Student: The target is the nucleoid-associated protein JW886_01500 from Lactobacillales: MMNMQSMMKQAQKLQKQMQASQEEIANTTFVGKSAQDLVTAEFTGERKLTSLTIKSDIIDPEDPDTLQDLVADAVNDALTQIEKITEQKMGKFSKGLPF

The starting antibody Fv is: VH: EVQLVQSGAEVKKPGASVKVSCKASGYDFILVSIYWVRQAPGQGLEWIGEIIPSVDKTNFNEKFKSRATLTVDTSTSTAYLELSSLRSEDTAVYYCARGPYSDYWGQGTLVTVSS VL: DIQMTQSPSSLSASVGDRVTITCKASQNIWDQLAWFQQKPGKAPKGLIRSASTLLSGVPSRFSGSGSGTDFTLTISSLQPEDFATYYCQQYYRRPPTFGQGTKVEIK

The predicted pose of the binder on its target:
Amino acid sequence: MMNMQSMMKQAQKLQKQMQASQEEIANTTFVGKSAQDLVTAEFTGERKLTSLTIKSDIIDPEDPDTLQDLVADAVNDALTQIEKITEQKMGKFSKGLPF
Amino acid sequence: EVQLVQSGAEVKKPGASVKVSCKASGYDFILVSIYWVRQAPGQGLEWIGEIIPSVDKTNFNEKFKSRATLTVDTSTSTAYLELSSLRSEDTAVYYCARGPYSDYWGQGTLVTVSS
Amino acid sequence: DIQMTQSPSSLSASVGDRVTITCKASQNIWDQLAWFQQKPGKAPKGLIRSASTLLSGVPSRFSGSGSGTDFTLTISSLQPEDFATYYCQQYYRRPPTFGQGTKVEIK
């Protein structure tokens, strides 16, 4: 049976691990891409867009819908990657851990 | 604990090249970008560029783009800055820092360029 | 490039004082601003990300606020170890750029 002091130390260790994982994710750059890399979007793990790159070949004033779709694809690809890494690194903290 | 440990000080002549290493530990090296920043004596901070190890992508300050090379060795968790065609105004402390938030910094590498 | 301008360039303060440093961006950077501390001869140390998020291991007397173009770092009760130069950094657009620094001196 674990005493109160040991349980508090274990809880503090878990909190430190959670914060370190949050900071690592926040500081990660996620690169989302459309088909054929025509659009790429870079986000921090806090979902801040830091770069949007669009190849000139798809910039067509007569077809804005294609550009819009490719941008949405790149953006959502990056956001999906953030979601997956967050679950992978943070999911264990929400499920409880053995003592 | 996150640590960034850099190579030692360098003295170079104008026209030479320098290569500074930055060994990372305590986090998942491939996920987080490495910034390279320099500080000339008594001056502020100047971003040189970054490398994103997971996709091996580099971005540079245009001022340095023609002279700077950024690489990583993922097997040793080490990032490298190489700066060529050195001039006296390149004399500075060169830092590596973790990611766009610059939360952890290496100890710095003094590069002195003198004729 | 986005210019970052800090005010003041230096200040003198006593232990226990409340210190406020401002940082102004030349264009909207949303909340994509970090603060860090540098002591003479030492590497910088991160304090705050995303304008107001305190980094791990940073004392709670440090706080950040602001968005858009105007940002503030506050030290609620200055301690002897807080005498240093403080910098802001934007990471909204490449190249990331830094304020010129604010030197906080004793007295």

Where do they meet?

Tutor: On a patch of helix, strand and loop. Binder residues carry H: or L: for the heavy or light chain, numbered sequentially along each, and target residues have no prefix. All structures and outcomes here are model predictions, so experiments might show different effects.

H:Tyr101, in CDR-H3, lies against Ala26, Asn27, Thr44 and Glu46, and H:Asp103 hydrogen-bonds to Asn27. Salt bridges join H:Asp28 to Lys89, L:Asp31 to Lys48, L:Arg49 to Glu46, and both H:Lys57 and L:Arg94 to Glu42.

Student: What does the first step, H:Asp28Tyr with L:Ser56Met, do?

Tutor: It comes out behind the start in the prediction. In CDR-H1, tyrosine keeps the backbone hydrogen bond to Glu24 but cannot form the salt bridge to Lys89. In CDR-L2, methionine touches Gln19 and Ala20, but serine's backbone bond to Glu23 is gone. Either polar loss could be responsible. The start remains the working design.

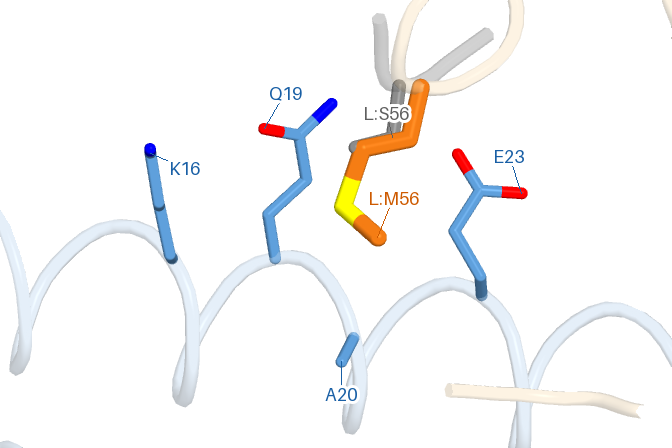
L:Ser56Met is shown near Gln19, Ala20 and Glu23, with the old side chain gray, the new one orange and target residues blue. Dashes in these pictures mark polar contacts in a single prediction; only those that persist from model to model count as bonds in the text.

Student: What about H:Val55Trp with L:Ser56Thr?

Tutor: The pair ranks about level, so it is not adopted. Tryptophan, in CDR-H2, keeps the contact with Val31 and also reaches Lys33 and Gln81. Threonine, small and hydroxyl-bearing like serine, retains the backbone bond to Glu23 and adds another, but leaves Gln19. Touching more of the target brings no evident net gain.

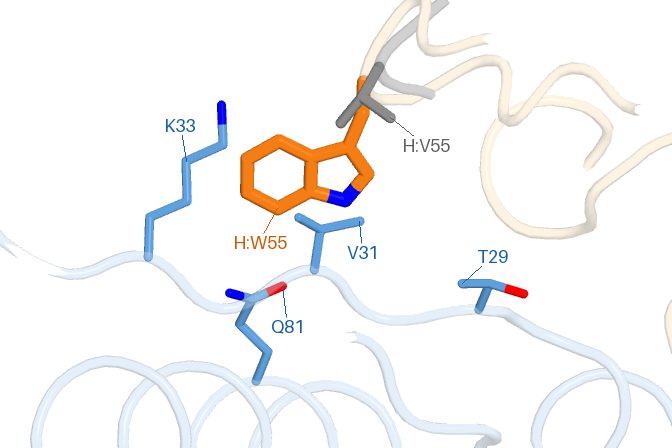
H:Val55Trp is shown with Thr29, Val31, Lys33 and Gln81.

Student: And H:Tyr27Lys with H:Tyr104Gly?

Tutor: That is expected to be a much weaker binder, and it has no reliable placement on the target. The tyrosines only graze Glu24 and Glu23, respectively, so their contacts explain little. Aromatic rings at the bases of CDR-H1 and CDR-H3 often support those loops, and that support may be what is lost.

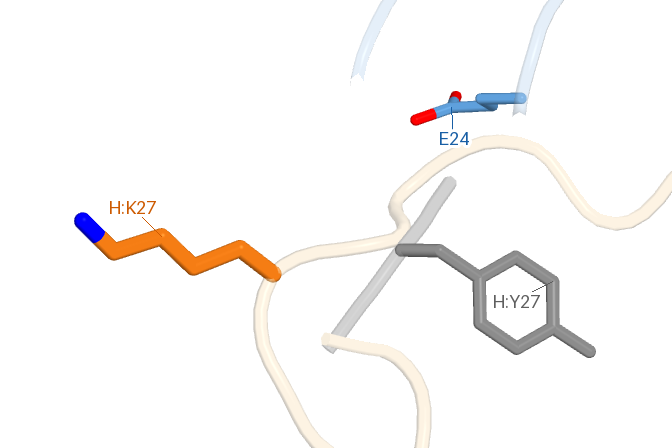
H:Tyr27Lys is shown near Glu24, with the variant laid onto the earlier design's pose.

Student: How do H:Val32Leu and L:Arg49Lys fare?

Tutor: They rank far worse, again leaving the binding position uncertain. H:Val32 rests on Asn27, while the framework residue L:Arg49 lies against Ala26 and pairs with Glu46. Leucine changes the shape, and lysine keeps the charge but has less reach and fewer hydrogen-bond donors. Either might spoil the fit.

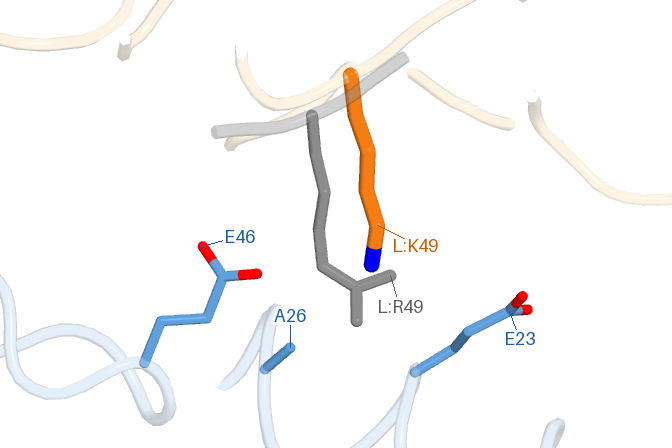
L:Arg49Lys is shown with Glu23, Ala26 and Glu46.

Student: Suppose we take H:Asp28Asn with H:Lys57Asn.

Tutor: The prediction puts that behind the working design, with no dependable structure for the complex. Neutral amides cannot make the original salt bridges to Lys89 and Glu42. That is a plausible cost, though we cannot say which matters more.

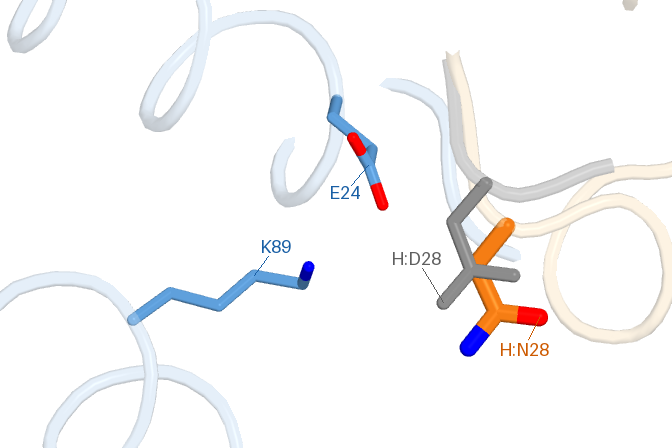
H:Asp28Asn is shown with Glu24 and Lys89.

Student: What happens with H:Asp28Val and L:Ser56Glu?

Tutor: This variant falls far behind in the prediction, and its placement is also unresolved. Valine offers Lys89 no countercharge, and glutamate brings a negative charge to a position beside Glu23. Lost attraction and new repulsion are both reasonable guesses.

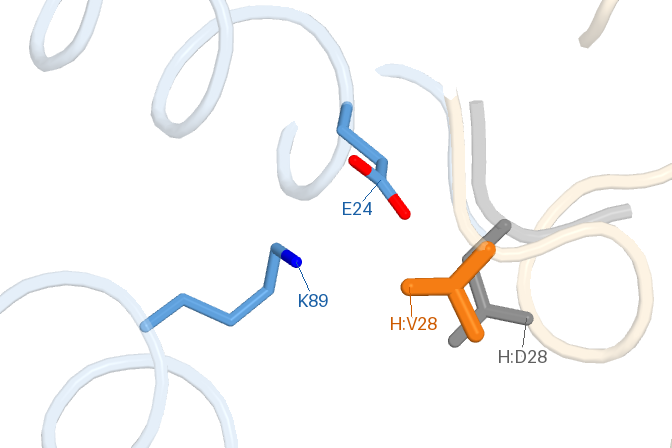
H:Asp28Val is shown with Glu24 and Lys89.

Student: What about L:Gln32Met with L:Leu55Tyr?

Tutor: It is expected to be a much stronger binder, and becomes the working design. In CDR-L1, methionine stays against Lys48 but gives up glutamine's hydrogen bond to the Leu49 backbone. Its nonpolar chain may suit the hydrocarbon stretch of the lysine. In CDR-L2, leucine only brushed Gln19 and Glu23, and tyrosine has no consistent target contact.

The heavy chain's contacts shift too: H:Leu31 reaches Lys89, H:Val32 meets Glu24, and H:Ser33 bonds backbone to backbone with Asn27, while some other hydrogen bonds disappear. The Fv may be seated better overall, but the local contacts do not explain so large a gain.

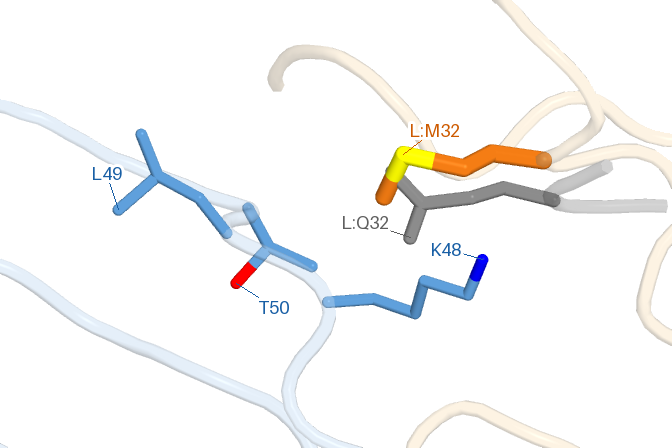
L:Gln32Met is shown with Lys48, Leu49 and Thr50.

Student: From there, what do H:Leu31Val and H:Val32His do?

Tutor: They leave the ranking essentially unchanged and are not kept. The shorter valine retains Thr28, loses Ile85 and Lys89, and gains a backbone bond to Thr29. Histidine leaves Glu24 but stays on Asn27 and bonds to its backbone. CDR-H1 seems to trade helix contacts for hydrogen bonds at roughly equal value.

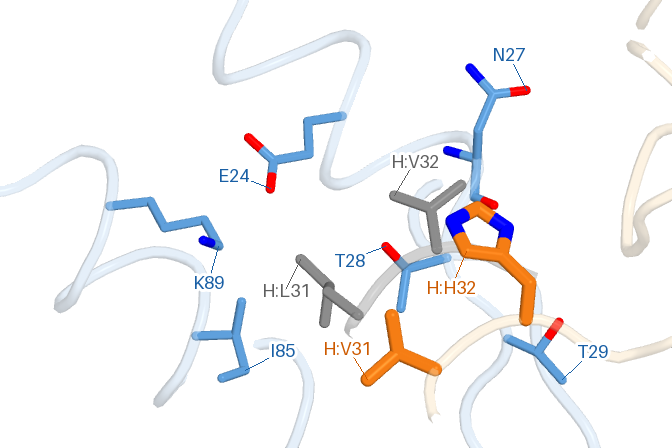
H:Leu31Val and H:Val32His are shown with Glu24, Asn27, Thr28, Thr29, Ile85 and Lys89.

Student: And H:Asp28Asn with H:Gly99Arg?

Tutor: That combination ranks far worse. Asparagine preserves the backbone bond to Glu24, but the salt bridge to Lys89 goes, and H:Leu31 slips off Ile85 and Lys89. Arginine bonds to Thr29, where glycine merely skirted Asn27, yet its bulk may strain CDR-H3. The drop is larger than with the earlier H:Asp28Asn pair, although the working design has changed as well.

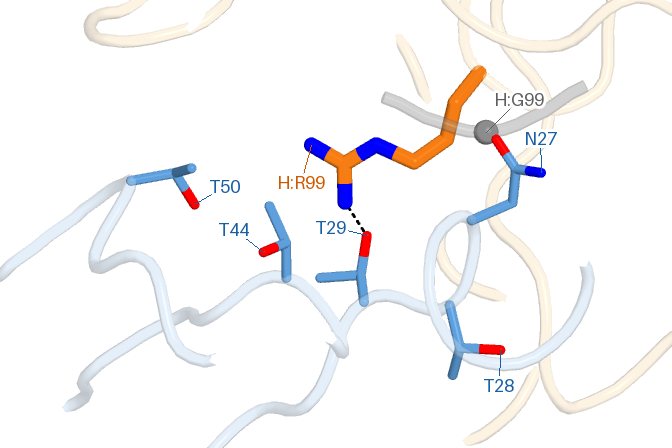
H:Gly99Arg is shown with Asn27, Thr28, Thr29, Thr44 and Thr50.

Student: How about H:Asp103Thr with L:Tyr92Thr?

Tutor: A much weaker binder is expected. Threonine at H:103 removes a negative charge near Glu23, but also loses the hydrogen bond to Asn27, as do the backbones of H:Ser33 and H:Tyr101. In CDR-L3, either residue at L:92 only skims Leu49 and Thr50. The loosened hold on Asn27 is the more visible explanation.

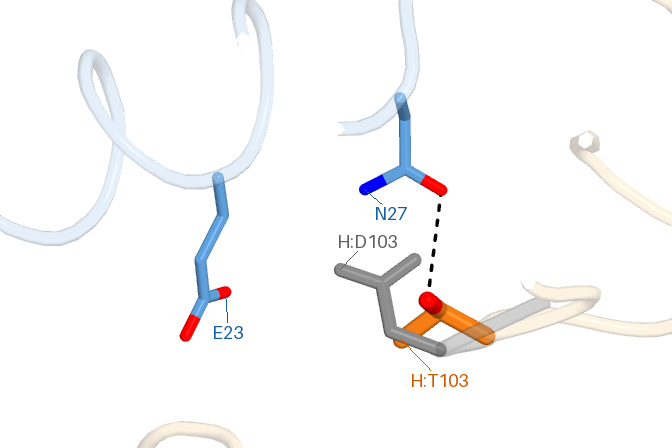
H:Asp103Thr is shown with Glu23 and Asn27.

Student: What comes of H:Tyr101Ile with L:Arg94Met?

Tutor: It comes out about even in the prediction, so the working design stands. Isoleucine still lies against Ala26 and Asn27, but loses tyrosine's hydrogen bonds to Asn27, Thr44 and Glu46. Methionine gives up the salt bridge to Glu42. Those interactions may be dispensable, or offset by new ones, such as H:Ser33 with Thr29 and L:Tyr55 with Glu23.

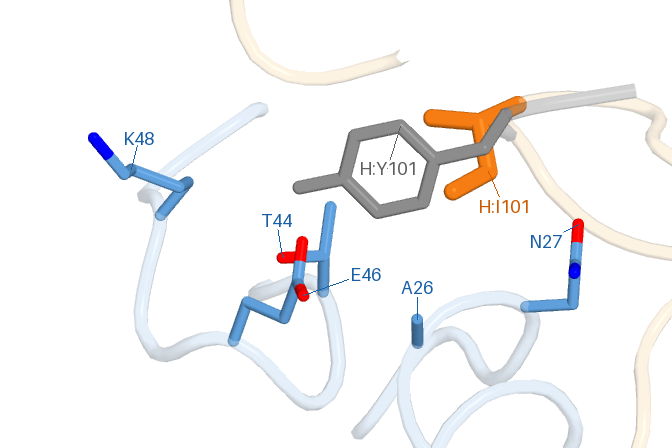
H:Tyr101Ile is shown with Ala26, Asn27, Thr44, Glu46 and Lys48.

Student: And H:Pro100Ile with L:Thr53Ile?

Tutor: This pair ranks better and is carried forward. Isoleucine at H:100 keeps proline's contacts with Asn27 and Thr44, adds Thr28, and hydrogen-bonds to Asn27 through its backbone. Unlike proline, it has a backbone NH to donate, which may help. L:53 has no regular target contact before or after, though an indirect contribution remains possible.

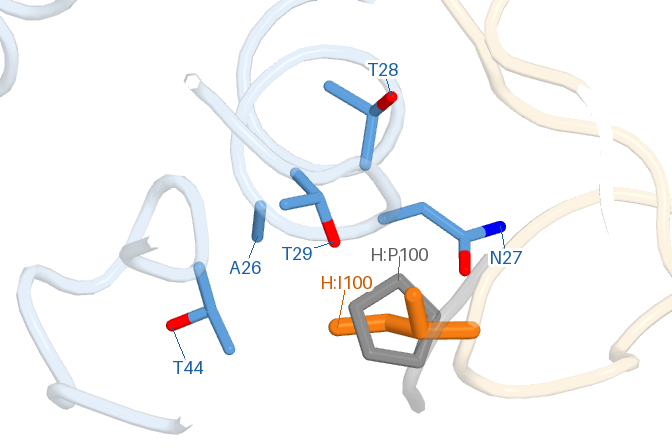
H:Pro100Ile is shown with Ala26, Asn27, Thr28, Thr29 and Thr44.

Student: What if H:Tyr27Ser and H:Ile100Met follow?

Tutor: The prediction places them far behind. Methionine reaches Thr50 but loses isoleucine's contacts with Asn27, Thr28 and Thr44, including the backbone bonds. It too has an NH, so a compact, branched shape may matter as well. Serine gains a hydrogen bond to Glu24, but this is another large drop accompanying removal of the H:Tyr27 ring.

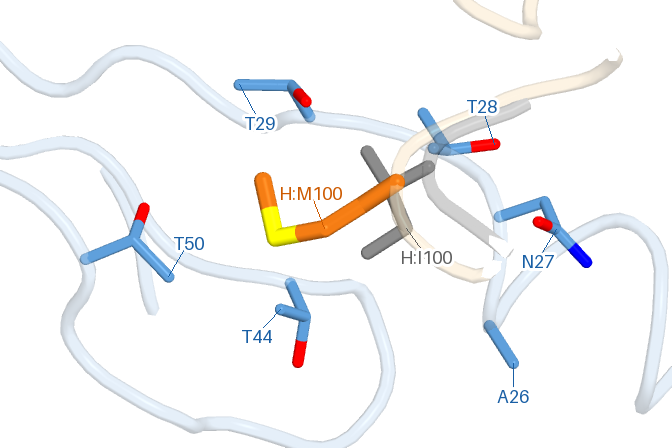
H:Ile100Met is shown with Ala26, Asn27, Thr28, Thr29, Thr44 and Thr50.

Student: How does H:Arg98Ser with H:Tyr101Arg compare?

Tutor: It is expected to bind much more weakly. Arginine at H:101 keeps the bond to the Ala26 backbone and still touches Asn27, but loses the hydrogen bonds to Asn27 and Glu46. Despite its charge, it forms no salt bridge with Glu46. H:Arg98 has only marginal contact with Glu24 and Asn27, so any cost of serine there may lie in the shape of CDR-H3.

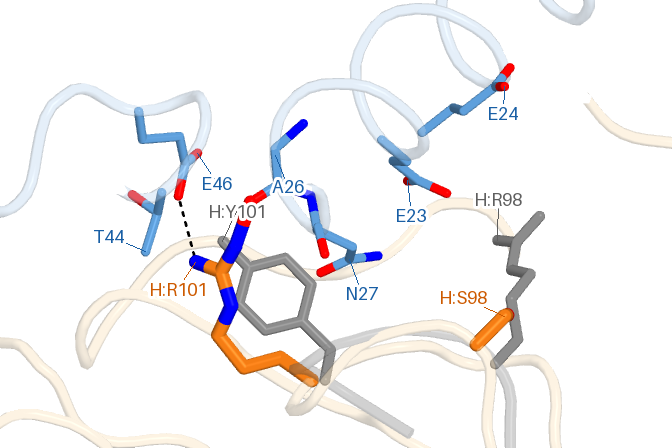
H:Tyr101Arg and H:Arg98Ser are shown with Glu23, Glu24, Ala26, Asn27, Thr44 and Glu46.

Student: What about H:Pro53Ile with H:Tyr101Ala?

Tutor: That comes out ahead in the prediction and becomes the working design. Of tyrosine's contacts, alanine retains only the backbone bond to Asn27. However, the H:Ser102 backbone now bonds to Asn27 too, and H:Ile100 reaches Thr50, so a small side chain may let the loop settle closer. H:53 has no lasting target contact in either form, but nearby H:Val55 regains Val31, so the CDR-H2 substitution could share the credit.

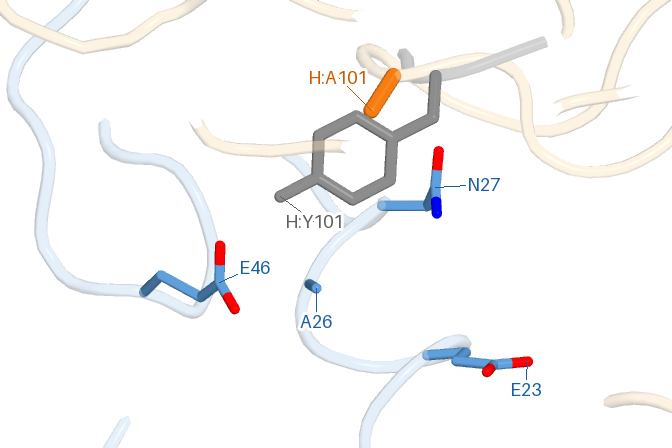
H:Tyr101Ala is shown with Glu23, Ala26, Asn27 and Glu46.

Student: And H:Asp28Gln with H:Asp103His?

Tutor: Together they rank far worse. Glutamine reduces the Lys89 salt bridge to a hydrogen bond. Histidine loses aspartate's bond to Asn27, and the backbones of H:Ala101 and H:Ser102 let go of it too. Both aspartates sit near target glutamates, Glu24 and Glu23, yet their partnerships appear to outweigh that repulsion.

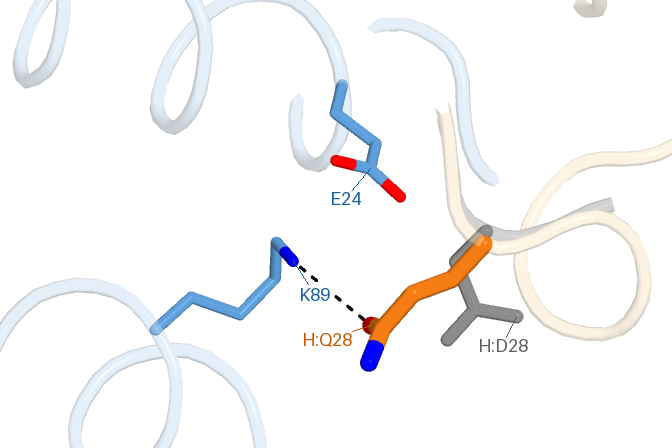
H:Asp28Gln is shown with Glu24 and Lys89.

Student: Which design is best overall?

Tutor: The one carrying L:Gln32Met, L:Leu55Tyr, H:Pro100Ile, L:Thr53Ile, H:Pro53Ile and H:Tyr101Ala. It ranks far better than the start, and its interface is predicted with confidence. Its sequence is: VH: EVQLVQSGAEVKKPGASVKVSCKASGYDFILVSIYWVRQAPGQGLEWIGEIIISVDKTNFNEKFKSRATLTVDTSTSTAYLELSSLRSEDTAVYYCARGIASDYWGQGTLVTVSS VL: DIQMTQSPSSLSASVGDRVTITCKASQNIWDMLAWFQQKPGKAPKGLIRSASILYSGVPSRFSGSGSGTDFTLTISSLQPEDFATYYCQQYYRRPPTFGQGTKVEIK

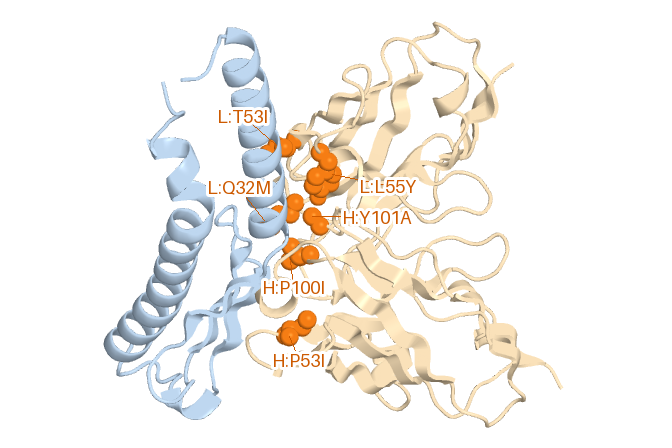
The whole final complex is shown with the target pale blue, the binder pale orange and the side chains that differ from the start as orange spheres.

Student: So what does this target want from a binder?

Tutor: The substitutions come in pairs, so individual credit is inferred. The predictions favor a CDR-H3 that holds Asn27 through the backbones of H:100 to H:102, with branched, nonpolar isoleucine at H:100 and aspartate at H:103. Alanine is enough at H:101. They also favor aspartate at H:28, facing Lys89, since every variant replacing it ranks worse.

On the light chain, the favored design has methionine at L:32 against Lys48, tyrosine at L:55 against Glu23, and small, polar serine at L:56, where threonine also seems tolerated. It retains the salt bridges from L:Arg49 to Glu46, H:Lys57 to Glu42 and L:Asp31 to Lys48, the last untested.

The predictions argue against neutralizing H:Asp28 or H:Asp103, adding an acid beside Glu23, placing long side chains at H:99 or H:100, or putting arginine at H:101. They also suggest caution in removing H:Tyr27, H:Arg98 or H:Tyr104, which may support the loops that hold the target.